# Shaping a minibinder against a DUF4157 protein

The target is a DUF4157 domain-containing protein from Acidobacteriota, possibly a single domain of the full protein.

Target sequence: MTIPILSDDLISHVSGLVAAYITTQRNRYIHVALPLSINQRTAMAGFFSSQLLDETRLLVLNEERVDNPDFYPMLQRMGFDNLPDQATMAAVTFADCVVSHGYCTDELLFHELVHVEQYRQLGIPKFADLYLRGFLSGGGYFEIPLERNAYALGELYGRNHSRPFSVADEVGRWISEGRF

The starting design is a 72-residue minibinder: MTDEEEFDDLVDEIVAIVLSGDGDDDRLRRLLRRLIRVFRRMRRKGTATKQIAFDFKFVLFLVKAERGISID

This is the structural model for those sequences.
């Protein structure tokens, strides 16, 4: 099946639906999410601002899974068959709220905190728009530029946990260079 | 055929025509009018779920955005 080409008006409309989904899920989970533990904040302090770490909330779900957007069935009717399934991801970030499907390792936490930083610099509407447009470019989940940015910084973190760097500076540079 | 089945069949056909780019505008208008009638019937009967209402609004927007067609 050929992947449909969508007009900018339609893409903008769908990105608004994505932004609304993010906001709804954030509001659903933020009330029961907890501050990062002392150990988590200590591990991440070399990479993220104290303000980001203090404001981030984490929820670890035991058996519950994050629901997919309610517009997924319509996108499937339109021919999109590789939609990111939220329930199968290790974690999902909604602005300042990280929702993990099980134990959240430092490596997973780092990846999701890069998304928190991306949200802080872009805002929810722009994040949703870039995420959707990245998905529509046809390379799959791992080729979404926002995900590539998070994985690239996560690899740098994984090489040496003792060598700090500013995720805020790296995300800011990524944005200023228009690499999305 | 149930109203739900008719609604779903119309949505599938309309979406396919719009995204193919090869559609007959008169056929698309006829399908839209039928979709509107089915949706109104479902609302009167109380069988238009949240998902059906969402799908209805989305299809109307899709057709307008992609083909410039709306039914007043």
């Amino acid at each position: 099946m050929t992947i449909p080409i969508l007009s900018d008006d339609l893409i903008s409309h769908v990105s608004g639906l994505v932004a609304a989904y993010i906001t709804t899920q954030r509001n659903r989970y933020i009330h029961v999410a907890l501050p990062l533990s002392i150990n988590q904040r200590t591990a991440m302090a070399g990479f993220f601002s104290s303000q980001l770490l203090d404001e981030t909330r984490l929820l670890v779900l035991n058996e519950e899974r994050v629901d997919n957007p309610d517009f997924y069935p319509m996108l499937q009717r339109m021919g999109f068959d590789n939609l990111p399934d939220q329930a199968t991801m290790a974690a999902v970030t909604f602005a300042d709220c990280v929702v993990s499907h099980g134990y959240c390792t430092d490596e997973l936490l780092f990846h999701e905190l890069v998304h928190v930083e991306q949200y802080r610099q872009l805002g929810i509407p722009k994040f949703a728009d870039l995420y959707l447009r990245g998905f529509l470019s046809g390379g799959g989940y791992f080729e979404i530029p926002l995900e590539r940015n998070a994985y690239a910084l996560g690899e740098l973190y994984g090489r040496n946990h003792s060598r700090p760097f500013s995720v805020a500076d790296e995300v800011g540079r990524w944005i200023s260079e228009g690499r999305f | 055929m149930t109203d739900e089945e008719e609604f779903d069949d119309l949505v599938d056909e309309i979406v396919a025509i719009v995204l193919s780019g090869d559609g007959d505008d008169d056929r698309l208008r006829r399908l839209l009018r039928r979709l509107i009638r089915v949706f109104r019937r479902m609302r009167r009967k109380g069988t238009a779920t949240k998902q059906i209402a969402f799908d209805f609004k989305f299809v109307l927007f899709l057709v307008k955005a992609e083909r410039g067609i709306s039914i007043d």

The target's site joins two helical stretches, one bearing Asp9, Leu10, His13, Val14 and Leu17, the other Phe71, Pro73, Met74, Leu75, Arg77 and Met78. Loops contribute Pro4 through Ser7, and Asp70. The binder meets this surface with helices 1 and 3.

All structures and shifts in binding here are computed, not measured. Each candidate is made from, and compared with, the baseline, meaning the best design so far.

## The central patch and the Ser7 loop

Q: What does F58Y, in the binder's helix 3, do?

A: Predicted affinity is lower, so the baseline stands. Binder Phe58 nestles among the target's His13, Val14, Leu17, Met74 and Met78. Tyrosine adds a hydroxyl that may be costly to bury in this largely nonpolar patch, but the candidate cannot be placed reliably, so its contacts are unknown.

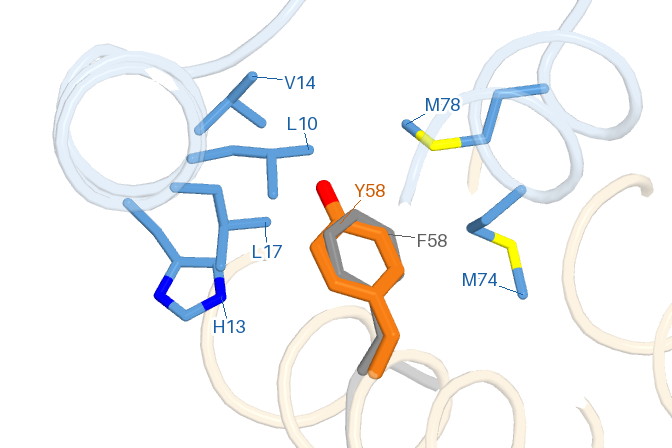
F58Y is shown with the old side chain in gray, the new one in orange and target residues, including Val14, Leu17 and Met74, in blue. The close-ups each come from a single predicted structure, whose polar contacts are dashed; the text goes by what most predictions agree on, which may be fewer bonds.

Q: How does E66L, further along helix 3, fare?

A: The modelled interface deteriorates, and the change is dropped. Binder Glu66 hydrogen-bonds to the backbone and side chain of target Ser7 and rests against Leu10. Leucine's side chain cannot make such bonds and only grazes Ser7. New packing elsewhere, including binder Leu62 against target Met78, apparently fails to compensate.

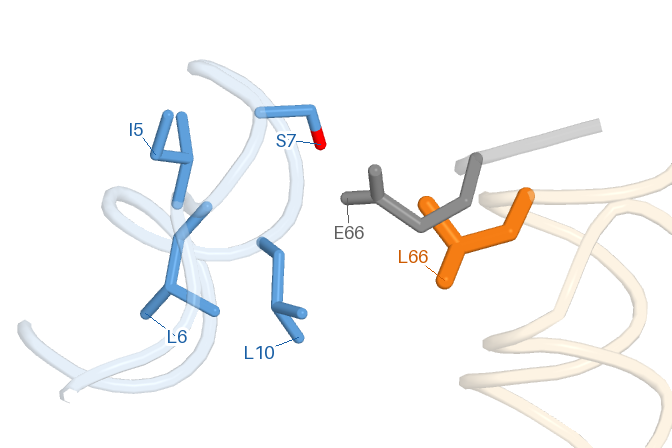
E66L appears beside target Ile5, Leu6, Ser7 and Leu10.

Q: What about L19K in helix 1, together with Q51R and F58I in helix 3?

A: This candidate is predicted to bind far worse and is set aside. In the baseline, binder Leu19 meets target Pro4 and Met78, binder Gln51 skims target Asp70, and binder Phe58 fills the central patch. No dependable arrangement emerges afterwards. Disrupted nonpolar packing is plausible, but no single change can be blamed.

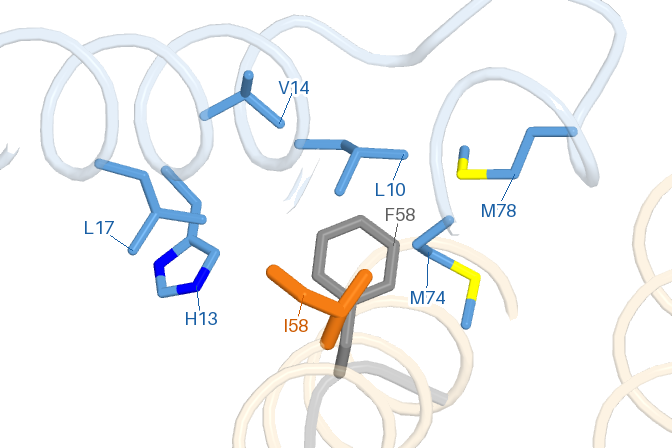
F58I is shown among target His13, Val14, Leu17, Met74 and Met78.

## Helix 1 and its partner, helix 3

Q: What follows from L19M in helix 1?

A: Computed binding goes up, and Met19 enters the baseline. Like leucine, it lies against target Pro4 and Met78. Binder Val15 gains contact with target Arg77, while binder Phe61 loses target Asp9. The longer, more flexible methionine may settle better while staying nonpolar, though its unchanged partners leave the reason uncertain.

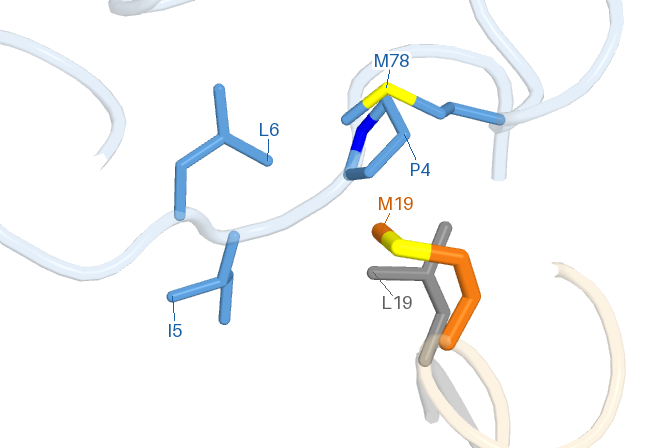
L19M is drawn with target Pro4, Ile5, Leu6 and Met78.

Q: How does the design respond to A65K in helix 3?

A: The change is expected to hurt, so alanine stays. Binder Ala65 lightly brushes target Ser7 and Asp9. Lysine only brushes Asp9, forming no salt bridge despite the opposite charge. Neighboring binder Glu66 also loses its packing against target Leu10, which may contribute to the decline.

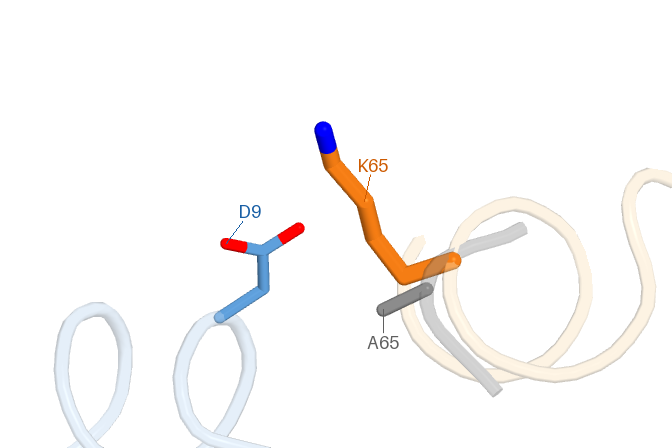
A65K appears next to target Asp9.

Q: What is the effect of V11W in helix 1?

A: Predicted affinity is far lower, and valine is retained. Binder Val11 sits against target Met74 and Arg77. Tryptophan's much larger side chain probably crowds that space, although there is no trustworthy model of this complex to confirm a clash.

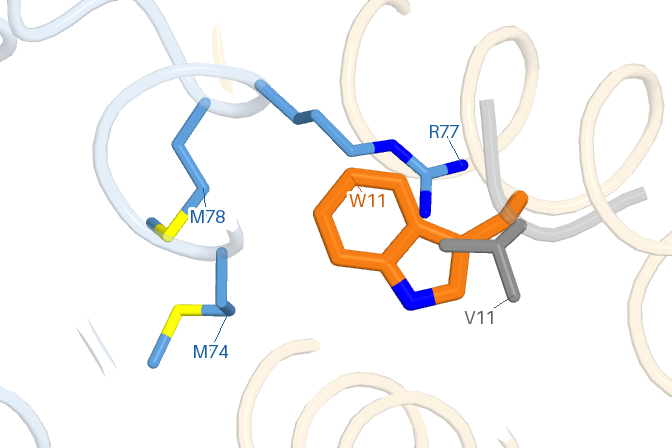
V11W is shown with target Met74, Arg77 and Met78.

Q: What happens when M19Q, F58I and E66H come together?

A: Computed binding goes down sharply, and none is kept. The changes replace binder Met19 beside target Pro4 and Met78, binder Phe58 in the central patch, and binder Glu66 at target Ser7. The candidate finds no convincing placement. It shares F58I with the earlier combination, but that change is never tested alone.

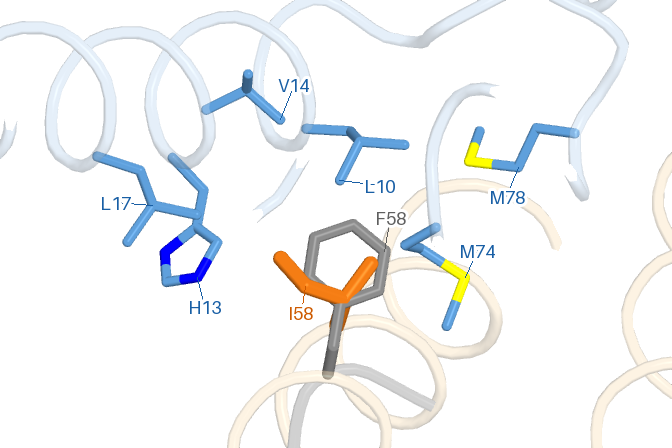
F58I is drawn with target Leu10, His13, Val14, Leu17, Met74 and Met78.

## Along the face of helix 3

Q: What does F61N do?

A: Predicted affinity is about the same, and the baseline keeps phenylalanine. Binder Phe61 leans on target Leu10 and His13, whereas asparagine touches His13 and hydrogen-bonds to it. Binder Ala65 gains packing with target Asp9 and Leu10, while binder Phe58 loses target His13. The even trade suggests that position 61 does not need an aromatic ring.

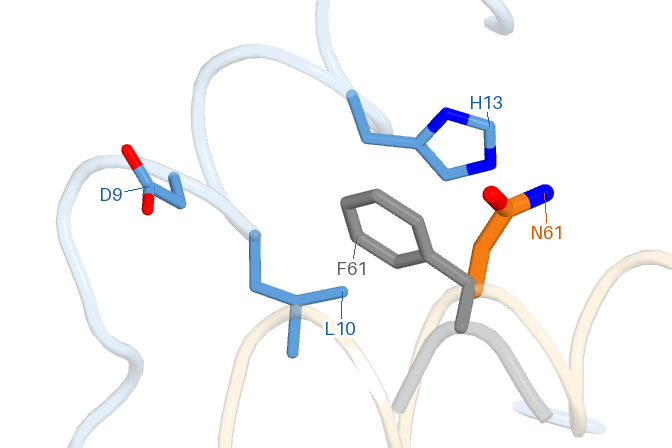
F61N appears with target Asp9, Leu10 and His13.

Q: And L62Y, one residue along?

A: Computed binding holds roughly steady, so leucine remains. Binder Leu62 contacts target Leu10, and the longer tyrosine also reaches Met78. Meanwhile, binder Met19 loses target Pro4 and binder Phe58 loses target His13, perhaps cancelling the benefit of that reach.

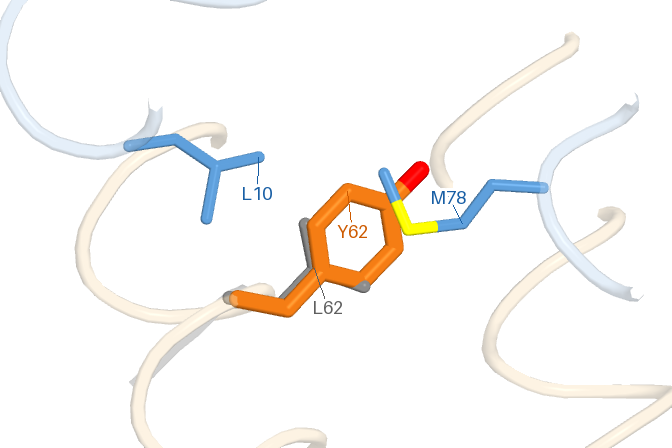
L62Y is shown with target Leu10 and Met78.

Q: How does E66L fare now that the baseline carries Met19?

A: It is again predicted to bind worse and is discarded. Glutamate's hydrogen bonds to target Ser7 give way to a faint touch. Binder Asp8 also loses its backbone hydrogen bond with target Arg77, and binder Phe58 loses target His13 and Val14, though binder Leu62 gains target Met78. The repeated result suggests that Ser7 favors a hydrogen-bonding partner.

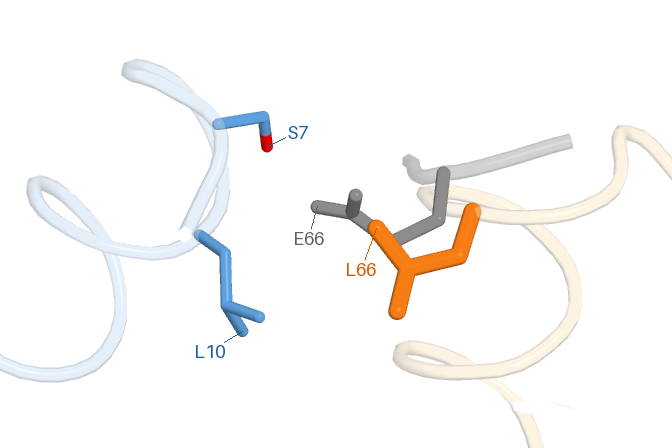
E66L is drawn beside target Ser7 and Leu10.

Q: What comes of F61E?

A: The modelled interface improves, and Glu61 joins the baseline. Glutamate keeps phenylalanine's contact with target His13 but gives up Leu10. Binder Phe58 trades target His13 for Phe71, while binder Leu62 and Ala65 gain target Met78 and Asp9, respectively. Helix 3 may therefore sit more snugly. A negative charge near histidine could also explain the advantage over asparagine, though no salt bridge appears.

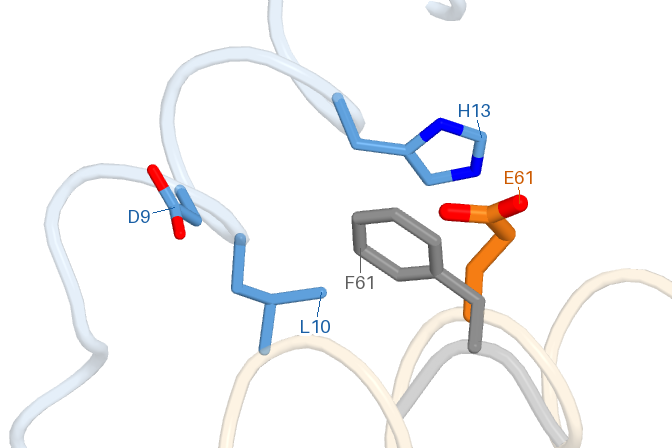
F61E is shown alongside target Asp9, Leu10 and His13.

Q: Where does V59S lead?

A: Predicted affinity is higher, and Ser59 is carried forward. Binder Val59 presses against target Met74, which the smaller serine hardly reaches. However, binder Asp55 gains a salt bridge with target Arg77. Trimming one side chain may let a nearby charged pair draw together.

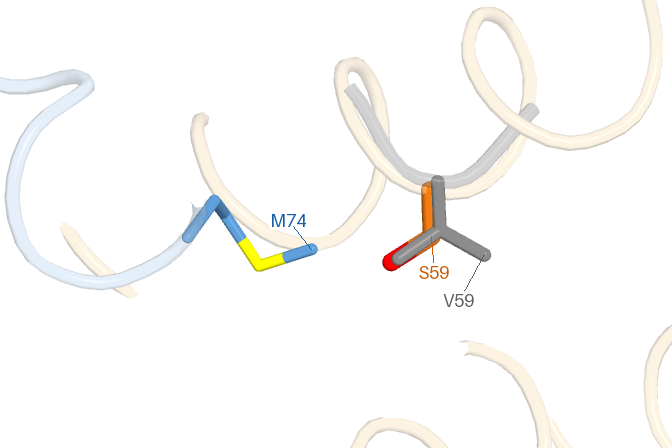
V59S appears beside target Met74.

## The edges of the site

Q: What does M19R do in helix 1?

A: The modelled interface deteriorates greatly, so methionine stays. Arginine preserves the contact with target Met78 and adds a hydrogen bond to its backbone. Yet target Arg77 loses its backbone hydrogen bond with binder Asp8 and its salt bridge with binder Asp55. Another positive charge near Arg77 may unsettle that network.

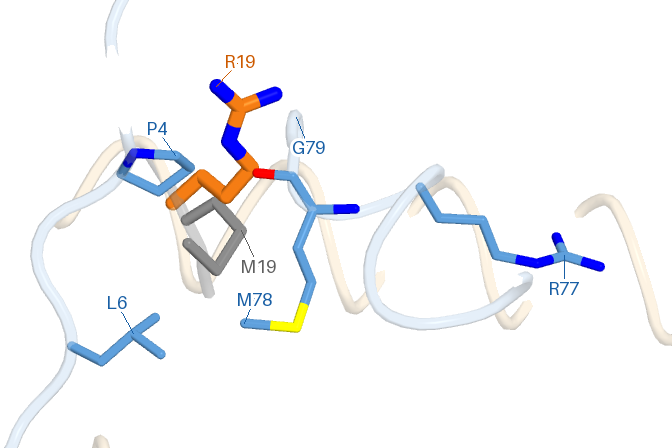
M19R is drawn with target Pro4, Leu6, Arg77, Met78 and Gly79.

Q: How do A53K, F54T and A65I fare together in helix 3?

A: The candidate is predicted to bind better and becomes the baseline. Binder position 53 has no lasting target contact before or after. Binder Phe54 lies against target Leu17, Asp70 and Phe71, whereas threonine keeps only Asp70 and hydrogen-bonds to it. Binder Ile65 extends alanine's contacts with target Asp9 and Leu10 to His13.

These gains seem to outweigh binder Leu62 losing target Met78 and binder Glu66 losing its bond to the target's Ser7 backbone. The credit cannot be divided among the changes.

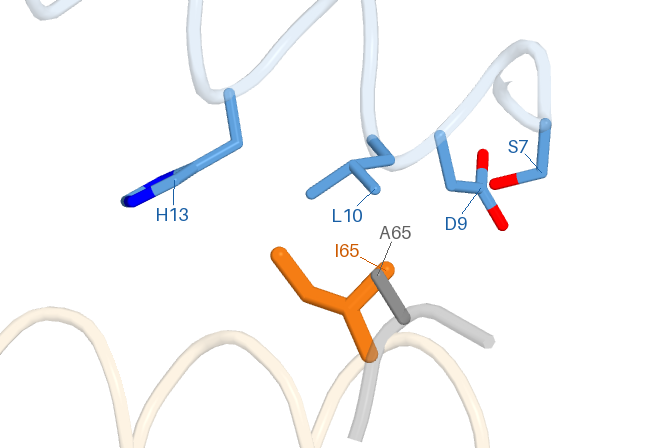
A65I is shown with target Ser7, Asp9, Leu10 and His13.

Q: What about K50H, D55Y and E61S, all in helix 3?

A: Together they are expected to hurt, and the baseline is unchanged. Binder Lys50 scarcely meets target Asp70; histidine hydrogen-bonds to it, but binder Thr54 stops doing so. Binder Tyr55 spreads over target Pro73, Met74 and Arg77, giving up aspartate's salt bridge to Arg77. Binder Ser61 still touches target His13. The lost charge pairing may matter more than the added packing, though its effect is not isolated.

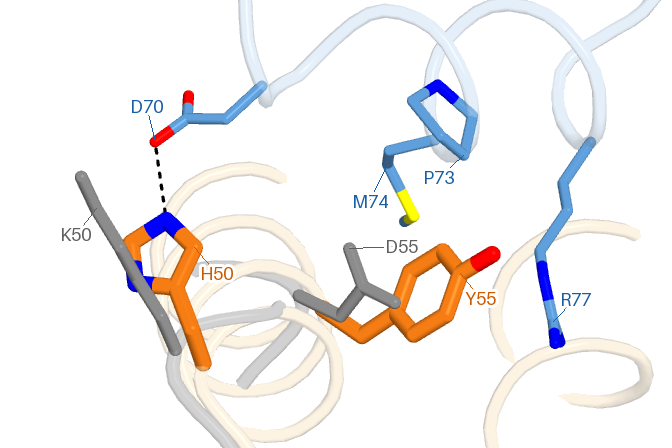
D55Y and K50H appear with target Asp70, Pro73, Met74 and Arg77.

## The whole interface

The best design carries L19M, A53K, F54T, V59S, F61E and A65I. Its interface is modelled with confidence, and it is predicted to bind far better than the start.

Final sequence: MTDEEEFDDLVDEIVAIVMSGDGDDDRLRRLLRRLIRVFRRMRRKGTATKQIKTDFKFSLELVKIERGISID

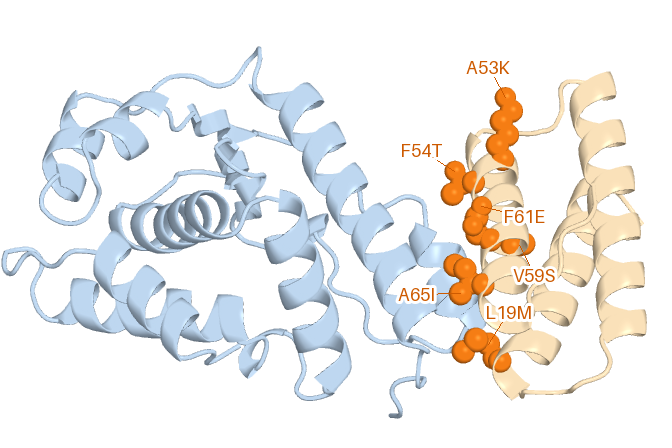
The final complex shows the target in pale blue and the binder in pale orange, with side chains that differ from the start as orange spheres.

The predictions favor a nonpolar center, with binder Phe58 against target Leu17, Phe71, Met74 and Met78. Beside it, the binder's compact Val11 and Val15 and flexible Met19 cover target Met74, Arg77 and Met78, while binder Leu62 and Ile65 cover target Leu10.

Around that center they favor polar partners: binder Asp8, Asp12 and Asp55 for target Arg77, binder Glu66 for target Ser7, and binder Glu61 beside target His13, with a small serine at binder position 59. Binder Gln51 and Thr54 hydrogen-bond to target Asp70, although Thr54, like Ile65, is supported only as part of a combination.

On the binder, the predictions argue against tryptophan's bulk at 11, tyrosine at 58, a positive charge at 19 or 65, and a nonpolar leucine at 66. More tentatively, they discourage trading the salt bridge at 55 for extra packing.